Nanobody variants against the copper chaperone PCu(A)C

A lone tryptophan, set on a strand, marks this methionine-rich site on the copper chaperone PCu(A)C from Thermomonas. Nothing here is measured: all structures and outcomes are computed predictions.

Target: MKSILLCLSFFLLAACAQQDHQRIGNLVVSVPWSRETPPTASVAAGFVTIQNKGDRDDQLLRIESASAKRVELHEMRHDNGVMRMRQRVDGVPIPAGQTVVLKPGADHAMFIEPVRHAVAGEQLQATLVFRDAGRLPVAFKVRGMAEQGEGGHGHH

Starting nanobody: QVQLVESGGGLVQAGGTLKLSCAASGSVSYAFMEAWYRQAPGKQRELVASIFFGFYINYADSVKGRFTISKDNAENTLYLRMNSLKPEDTAVYYCKAGDFSSGEFRPYWGQGTQVTVSS

Folding the sequences together gives this model.
Amino acid sequence: MKSILLCLSFFLLAACAQQDHQRIGNLVVSVPWSRETPPTASVAAGFVTIQNKGDRDDQLLRIESASAKRVELHEMRHDNGVMRMRQRVDGVPIPAGQTVVLKPGADHAMFIEPVRHAVAGEQLQATLVFRDAGRLPVAFKVRGMAEQGEGGHGHH
Amino acid sequence: QVQLVESGGGLVQAGGTLKLSCAASGSVSYAFMEAWYRQAPGKQRELVASIFFGFYINYADSVKGRFTISKDNAENTLYLRMNSLKPEDTAVYYCKAGDFSSGEFRPYWGQGTQVTVSS
Repeated sequence: MKSILLCLSFFLLAACAQQDHQRIGNLVVSVPWSRETPPTASVAAGFVTIQNKGDRDDQLLRIESASAKRVELHEMRHDNGVMRMRQRVDGVPIPAGQTVVLKPGADHAMFIEPVRHAVAGEQLQATLVFRDAGRLPVAFKVRGMAEQGEGGHGHH
Repeated sequence: QVQLVESGGGLVQAGGTLKLSCAASGSVSYAFMEAWYRQAPGKQRELVASIFFGFYINYADSVKGRFTISKDNAENTLYLRMNSLKPEDTAVYYCKAGDFSSGEFRPYWGQGTQVTVSS
């Protein structure tokens, strides 16, 4: 009687853990995410982690989405003490055995002129296009706003 | 055209507190790369604090634990609360915002507000 309930609980936890990442070929792709934007926003950010478990280099060539006019891949650079963004027109390299992180303040995706501004709890549908691994449909989960002052260092 | 207007600067004694504001005016589009910079006489402009996409915050080492950046999206106003001010914090403080307009990234700068910290 009691043993059956315990087995069910473990099964459900394992099933949830198995659905946190997607695989394509030798690449393991995290659940992509975005941040909500105000209604007037003309862009939305996209973030994802890509692990290459293979022995051959790959490359994220582009991201495609019907939910935006286009998606660009960008890097952050410092020029004379000023931060700037620059488009990676050739995409993002995914070296063999390495983990590549698209995150705020580093390489990231930009959804340009999305059909709808990013709304917390919704998703931005897209396709990751890899040079060798192929095409991976994904959904960028839109997260709500974080508390003020909590991103880096500082106190309330 | 977007205009950024800083306010809240002034003269303060060491150990004091100031709160800077940066308000956007005119026809405003969403700014997603917002920051405070400062420039002391004879020095290069330096980043003080940044907030990307309204949530990703970074501080210069010299101000960590003393300064707080925040954004009020409803008022479209960027803030910098400066506690435990030191004479070396004396500078003109500039806000910067970035936006995507006409198919390109467009940076905007405020005209600056003077902060003077007396010993």

Numbering runs sequentially along each chain, not by an antibody scheme. Changes are always in the binder, and the residues they touch are the target's. The starting nanobody, which is the current lead at the outset, meets the target mainly through aromatic side chains from its three CDR loops and framework.

Variant 1 changes tyrosine 30 to asparagine in CDR1 and phenylalanine 100 to leucine in CDR3. Tyr30 rests on target Pro38 and Ala41, and Phe100 on Val43, His74, Met110 and Ile112. Predicted affinity is lower. The pose shifts and both smaller residues only graze the target, suggesting lost packing.

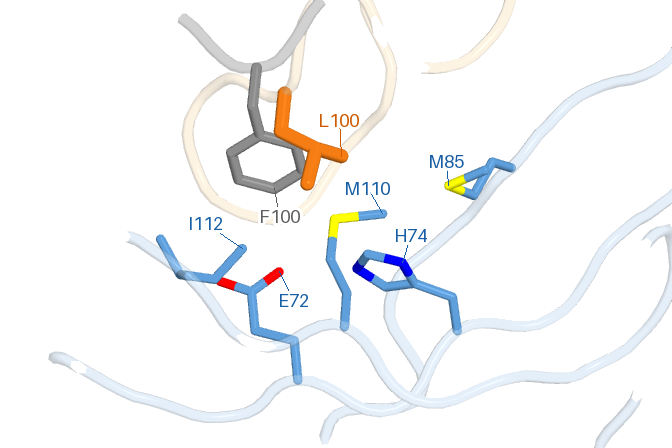
Phenylalanine 100 (gray) to leucine (orange), with target His74, Met110 and Ile112 in blue. Each close-up shows one of several predicted models, with close polar atoms joined by dashes; the discussion ignores those that don't recur across predictions.

Variant 2 changes only tyrosine 30 to phenylalanine, removing the hydroxyl from the ring beside target Pro38 and Ala41. It ranks worse. Phe30 finds no lasting contact, and losing hold of that target loop is the likely cost.

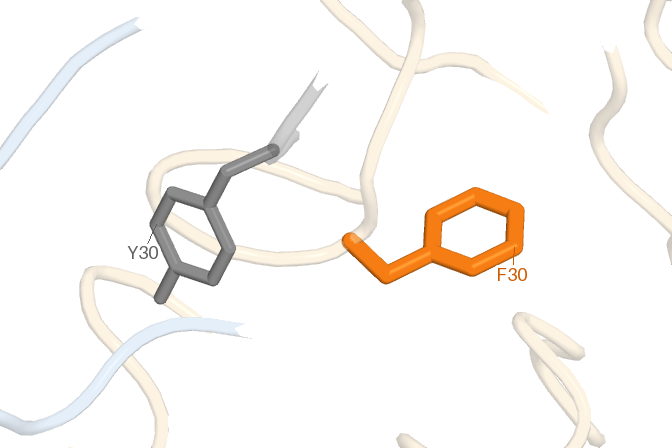
Tyrosine 30 to phenylalanine, with no target residue near enough to draw.

Variant 3 changes tyrosine 30 to histidine and, in CDR2, phenylalanine 52 to asparagine, phenylalanine 53 to isoleucine and isoleucine 57 to serine. Phe52 meets target Met76, Met83 and Gly105; Phe53 covers Ala45, Phe47, His108 and Met110. This is a much poorer predicted binder. No reliable pose emerges, perhaps because so much nonpolar surface disappears together.

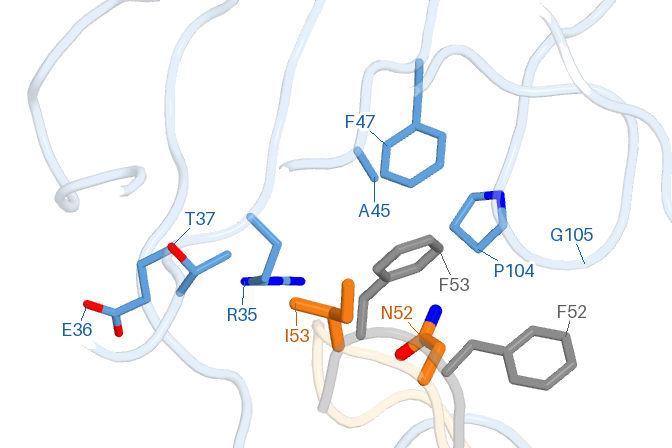
Phenylalanine 53 to isoleucine and phenylalanine 52 to asparagine, overlaid on the earlier pose near target Phe47 and Pro104.

Variant 4 pairs tyrosine 30 to asparagine with phenylalanine 53 to tryptophan, replacing rings that touch target Pro38 and Met110, respectively. The predicted effect is negative. Asn30 makes no stable contact, while Trp53 keeps Ala45, Phe47 and His108 but trades Met110 for Pro104. Either change could be responsible.

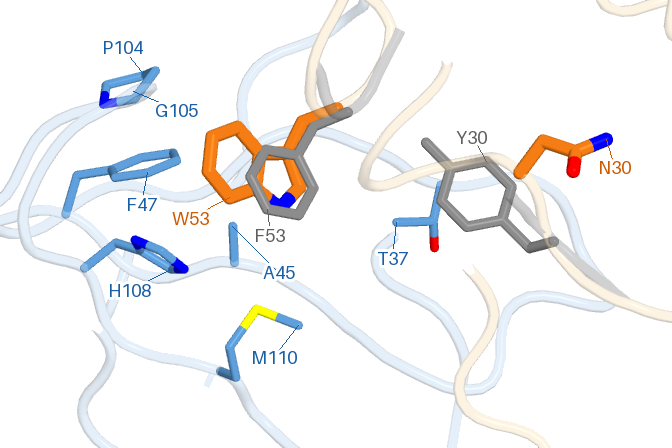
Phenylalanine 53 to tryptophan and tyrosine 30 to asparagine, with target Phe47, Pro104 and His108.

Variant 5 changes tyrosine 30 to serine, phenylalanine 52 to aspartate, phenylalanine 53 to tyrosine and tyrosine 56 to asparagine. Tyr56 lies on target Pro104 and Gly105, and the other rings on residues including Pro38, Met83 and Phe47. Predicted affinity is far lower. The pose is uncertain; polar replacements probably suit this largely nonpolar surface poorly.

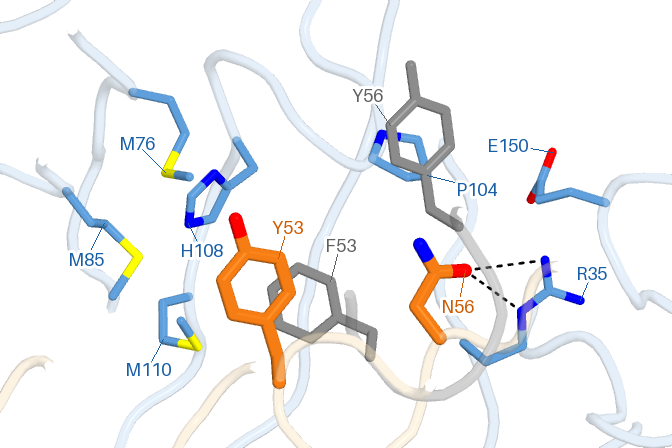
Phenylalanine 53 to tyrosine and tyrosine 56 to asparagine, with target Pro104, His108 and Met110.

Variant 6 changes tyrosine 30 to phenylalanine, phenylalanine 32 to methionine, phenylalanine 53 to histidine and phenylalanine 100 to serine. Phe32 touches target Val43, Met85 and Met110, sharing the last with binder Phe53 and Phe100. It ranks far worse. The binder cannot be placed reliably, possibly because the cluster around Met110 is dismantled.

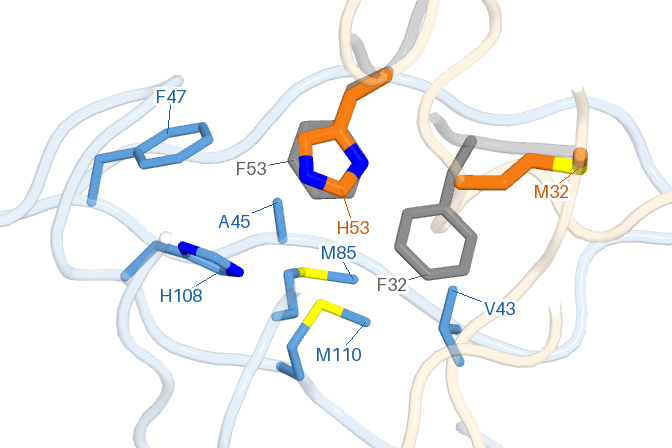
Phenylalanine 53 to histidine and phenylalanine 32 to methionine, overlaid on the earlier pose near target Val43 and Met110.

Variant 7 changes serine 29 to glycine and methionine 33 to phenylalanine in CDR1. Ser29 has no regular partner; Met33 touches target Met76, Met83 and Met85. The pair is predicted to strengthen binding and is carried forward. Phe33 keeps Met76 and Met83, while binder Phe52 leaves Met83 for target Phe47, Pro104 and His108. Rings pack well against methionine, which may help, though the glycine could also contribute.

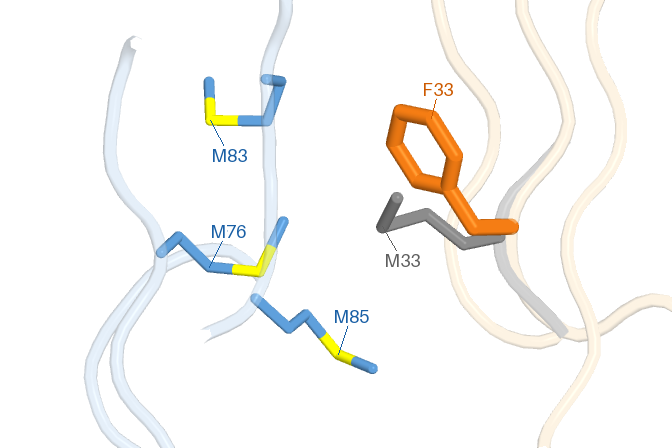
Methionine 33 to phenylalanine, with target Met76, Met83 and Met85.

Variant 8 changes phenylalanine 100 to tyrosine. Phe100 contacts target Val43, His74, Met110 and Ile112, with a backbone hydrogen bond to Ser42. Predicted affinity is far higher, and this becomes the current lead. Tyr100 keeps Ser42, Val43 and Ile112 and hydrogen-bonds to Glu113, while binder Phe105 takes over His74 and Met110. The gain may owe as much to this repacking as to the new bond.

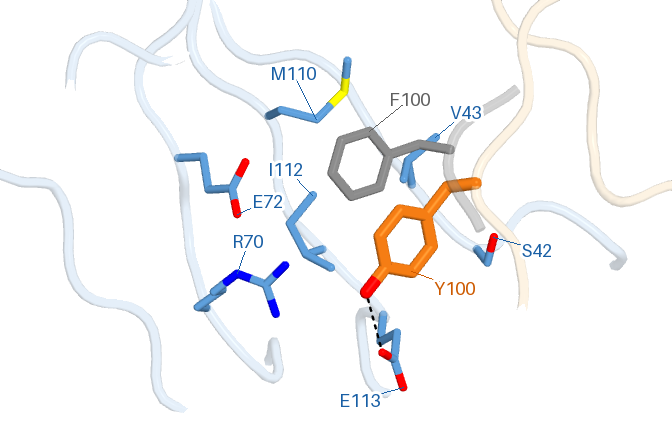
Phenylalanine 100 to tyrosine, with target Ser42, Val43, Ile112 and Glu113.

Variant 9 changes phenylalanine 32 to methionine and tyrosine 100 to arginine. Both rings lean on target Val43. The predicted effect is strongly negative. Arg100 forms a salt bridge with Glu72, but neither new residue holds Val43, and binder Phe105 yields His74 and Met110 to the arginine. The charge pair apparently cannot repay the disturbed packing.

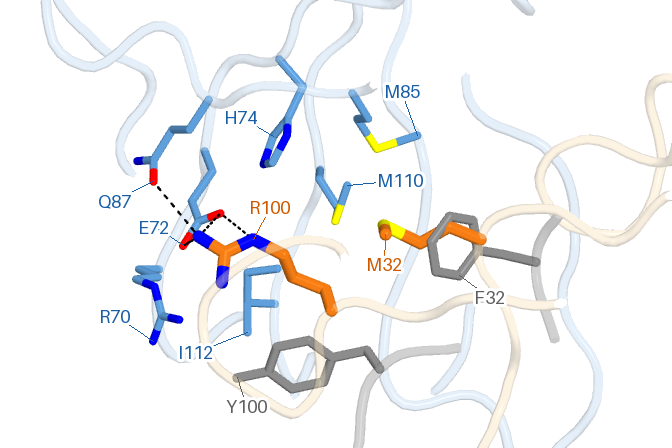
Tyrosine 100 to arginine and phenylalanine 32 to methionine, with target Glu72, His74 and Met110.

Variant 10 changes tyrosine 30 to leucine, glycine 54 to glutamate, tyrosine 56 to histidine and tyrosine 100 to glutamine. Gly54 skims target Met145, and the tyrosines' partners include Pro38, Pro104 and Ile112. It ranks far below the current lead. Without a dependable pose, the combined loss of tyrosine packing is only a plausible cause.

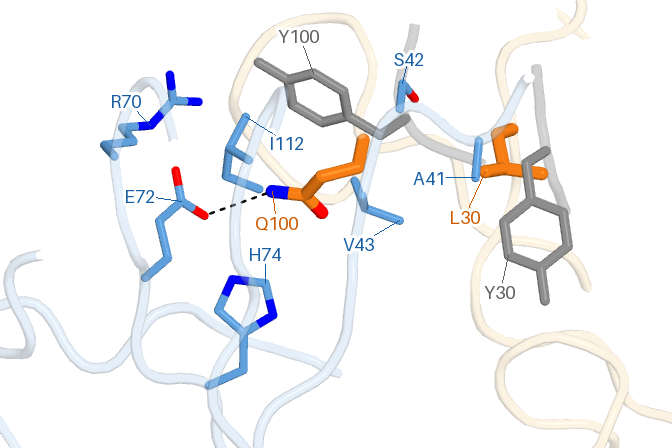
Tyrosine 100 to glutamine and tyrosine 30 to leucine, with target Ala41, Val43 and Ile112.

Variant 11 changes alanine 31 to leucine in CDR1, plus glycine 98 to glutamate, aspartate 99 to lysine and serine 102 to glutamate in CDR3. None of the old residues consistently touches the target. It is a better predicted binder, and all four changes stay. Glu98 brushes target Met83 and Met85, and binder Tyr30 gains Thr37, but these contacts hardly explain the result.

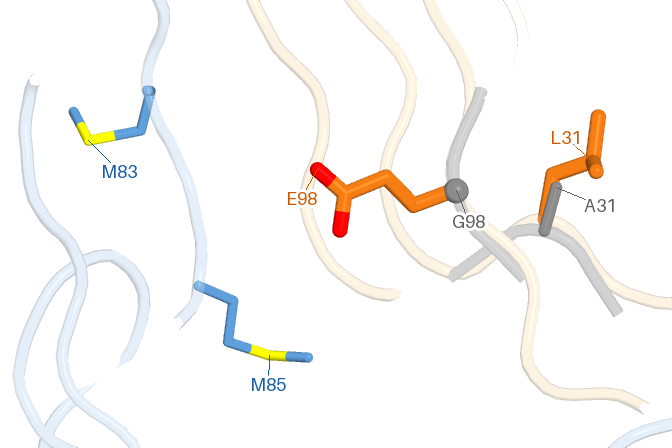
Glycine 98 to glutamate and alanine 31 to leucine, with target Met83 and Met85.

Variant 12 changes tyrosine 30 to phenylalanine, tyrosine 56 to phenylalanine, isoleucine 57 to leucine and tyrosine 100 to isoleucine. The tyrosines engage target Pro38, Pro104 and Glu113, among others; Ile57 has no firm contact. Predicted affinity is about level, so the current lead stands. Both phenylalanines keep their predecessors' partners, and Ile100 sits against Ser42, Val43 and Ile112. Preserved packing and new backbone hydrogen bonds from binder Gly103 to target Arg70 and Glu113 may offset the bonds lost.

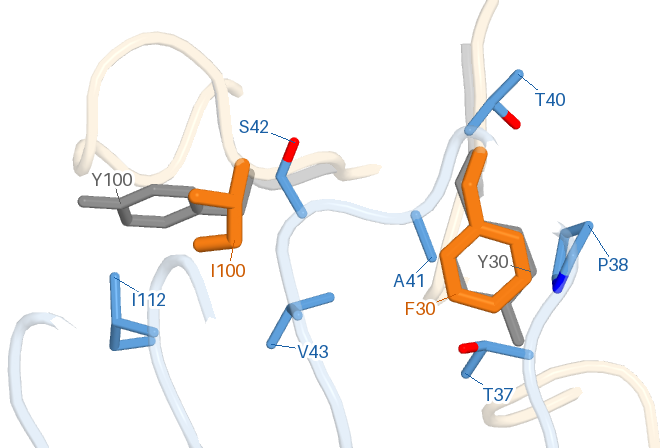
Tyrosine 100 to isoleucine and tyrosine 30 to phenylalanine, with target Pro38, Val43 and Ile112.

Variant 13 changes leucine 31 to phenylalanine, phenylalanine 53 to isoleucine, phenylalanine 55 to alanine and tyrosine 56 to phenylalanine. Phe53 now meets target Thr37, Val43, Ala44, Ala45 and Met110, while Phe55 spans Trp33, Arg35, Phe47, Pro104, Met145 and Glu150. The set is predicted to weaken binding. Ala55 retains only Arg35, and Ile53 moves toward Arg35 and Phe47. Phe56 reaches Trp33, perhaps partly replacing the missing ring.

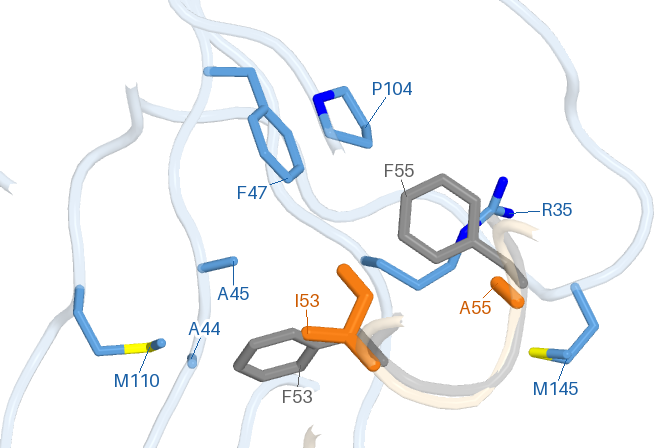
Phenylalanine 55 to alanine and phenylalanine 53 to isoleucine, with target Arg35, Ala45 and Phe47.

Variant 14 changes phenylalanine 52 to alanine, phenylalanine 53 to isoleucine, phenylalanine 55 to valine and isoleucine 57 to histidine. The rings cover the target strands bearing Trp33, Phe47 and His108. It ranks much worse. Ala52 and His57 scarcely reach the target, Ile53 touches Arg35, Phe47 and Pro104, and Val55 keeps only Arg35 and Met145. The smaller side chains probably cannot cover this broad face.

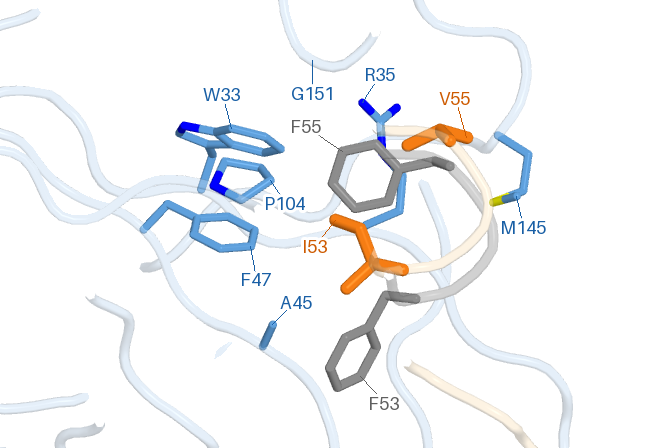
Phenylalanine 55 to valine and phenylalanine 53 to isoleucine, with target Trp33, Arg35 and Phe47.

Variant 15 changes tyrosine 100 to phenylalanine, deleting the hydroxyl that bonds to target Glu113. The predicted effect is roughly neutral, and Tyr100 stays. Phe100 keeps the same packing and the backbone bond to Ser42. The hydroxyl seems dispensable here despite the large gain in variant 8, perhaps because the changes from variant 11 now support the loop's arrangement.

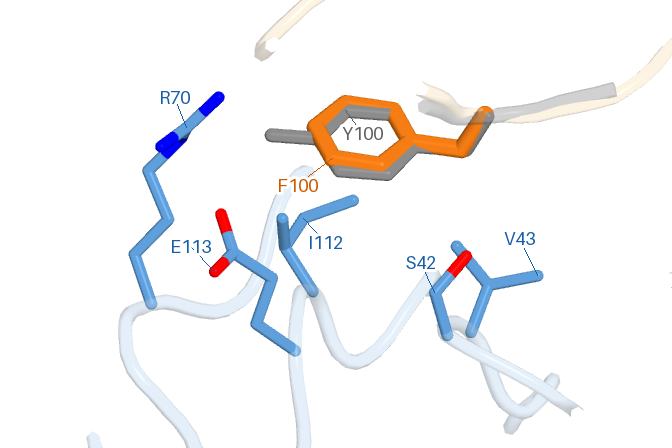
Tyrosine 100 to phenylalanine, with target Ser42, Ile112 and Glu113.

Variant 16 changes phenylalanine 32 to leucine, where the ring touches target Val43, Met85 and Met110. It ranks about the same and is not kept. Leu32 holds Val43 and Met85, and binder Phe105 gains Val43, so a smaller nonpolar residue appears sufficient.

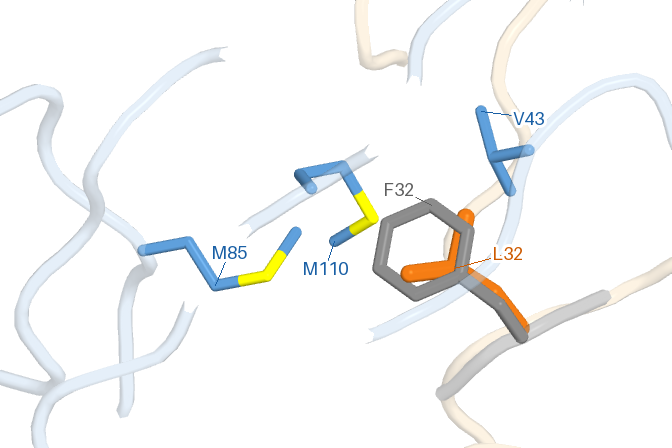
Phenylalanine 32 to leucine, with target Val43, Met85 and Met110.

Variant 17 changes tyrosine 30 to aspartate, glycine 54 to lysine, tyrosine 100 to serine and glycine 103 to proline. The tyrosines contact the target stretch from Thr37 to Val43, and the glycines lightly touch Met145 and Arg70. Predicted affinity is much lower. No trustworthy pose results; lost packing, added charge or a constrained backbone could each contribute.

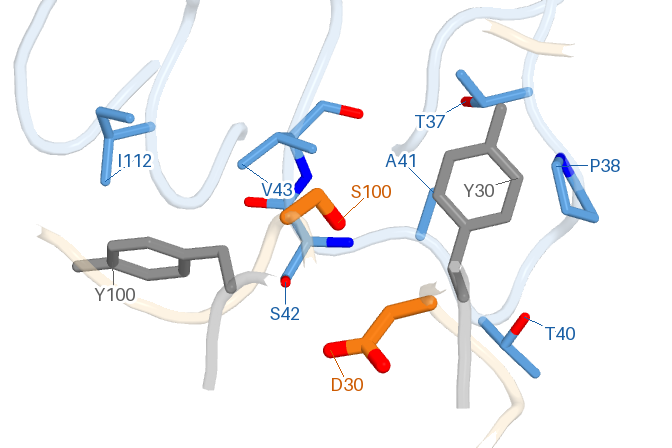
Tyrosine 100 to serine and tyrosine 30 to aspartate, overlaid on the earlier pose near target Pro38, Val43 and Ile112.

The best design overall is variant 11, which ranks far better than the start and has a confidently predicted interface. Its new residues are Gly29, Leu31, Phe33, Glu98, Lys99, Tyr100 and Glu102.

Final nanobody: QVQLVESGGGLVQAGGTLKLSCAASGSVGYLFFEAWYRQAPGKQRELVASIFFGFYINYADSVKGRFTISKDNAENTLYLRMNSLKPEDTAVYYCKAEKYSEGEFRPYWGQGTQVTVSS

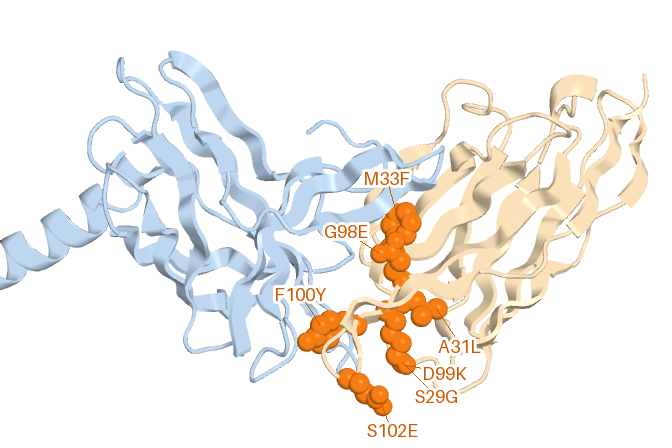
The final complex, with the target pale blue, the binder pale orange and side chains that differ from the start as orange spheres.

The predictions favor broad nonpolar coverage of this target. In CDR2 they favor rings: Phe52 on target Phe47 and His108, Phe53 on Val43 through Ala45 and Met110, Phe55 across Trp33 and Arg35, and Tyr56 on Pro104. Binder position 30 does best with a ring held against the Pro38 loop, most dependably tyrosine, while position 32 accepts phenylalanine or leucine. Position 100 suits a bulky side chain on target Val43 and Ile112. Tyrosine fares well in both settings tested, although phenylalanine matches it in the final design, as does isoleucine alongside other changes. Binder Phe105 covers target His74 and Met110, and binder Tyr37 and Lys96 hydrogen-bond to the backbone of target Met83.

The predictions disfavor shrinking several CDR2 rings together or exchanging the contact rings for small, polar or charged residues, even when a salt bridge forms. Those losses come from combined changes, so they warn against the pattern more than any single substitution.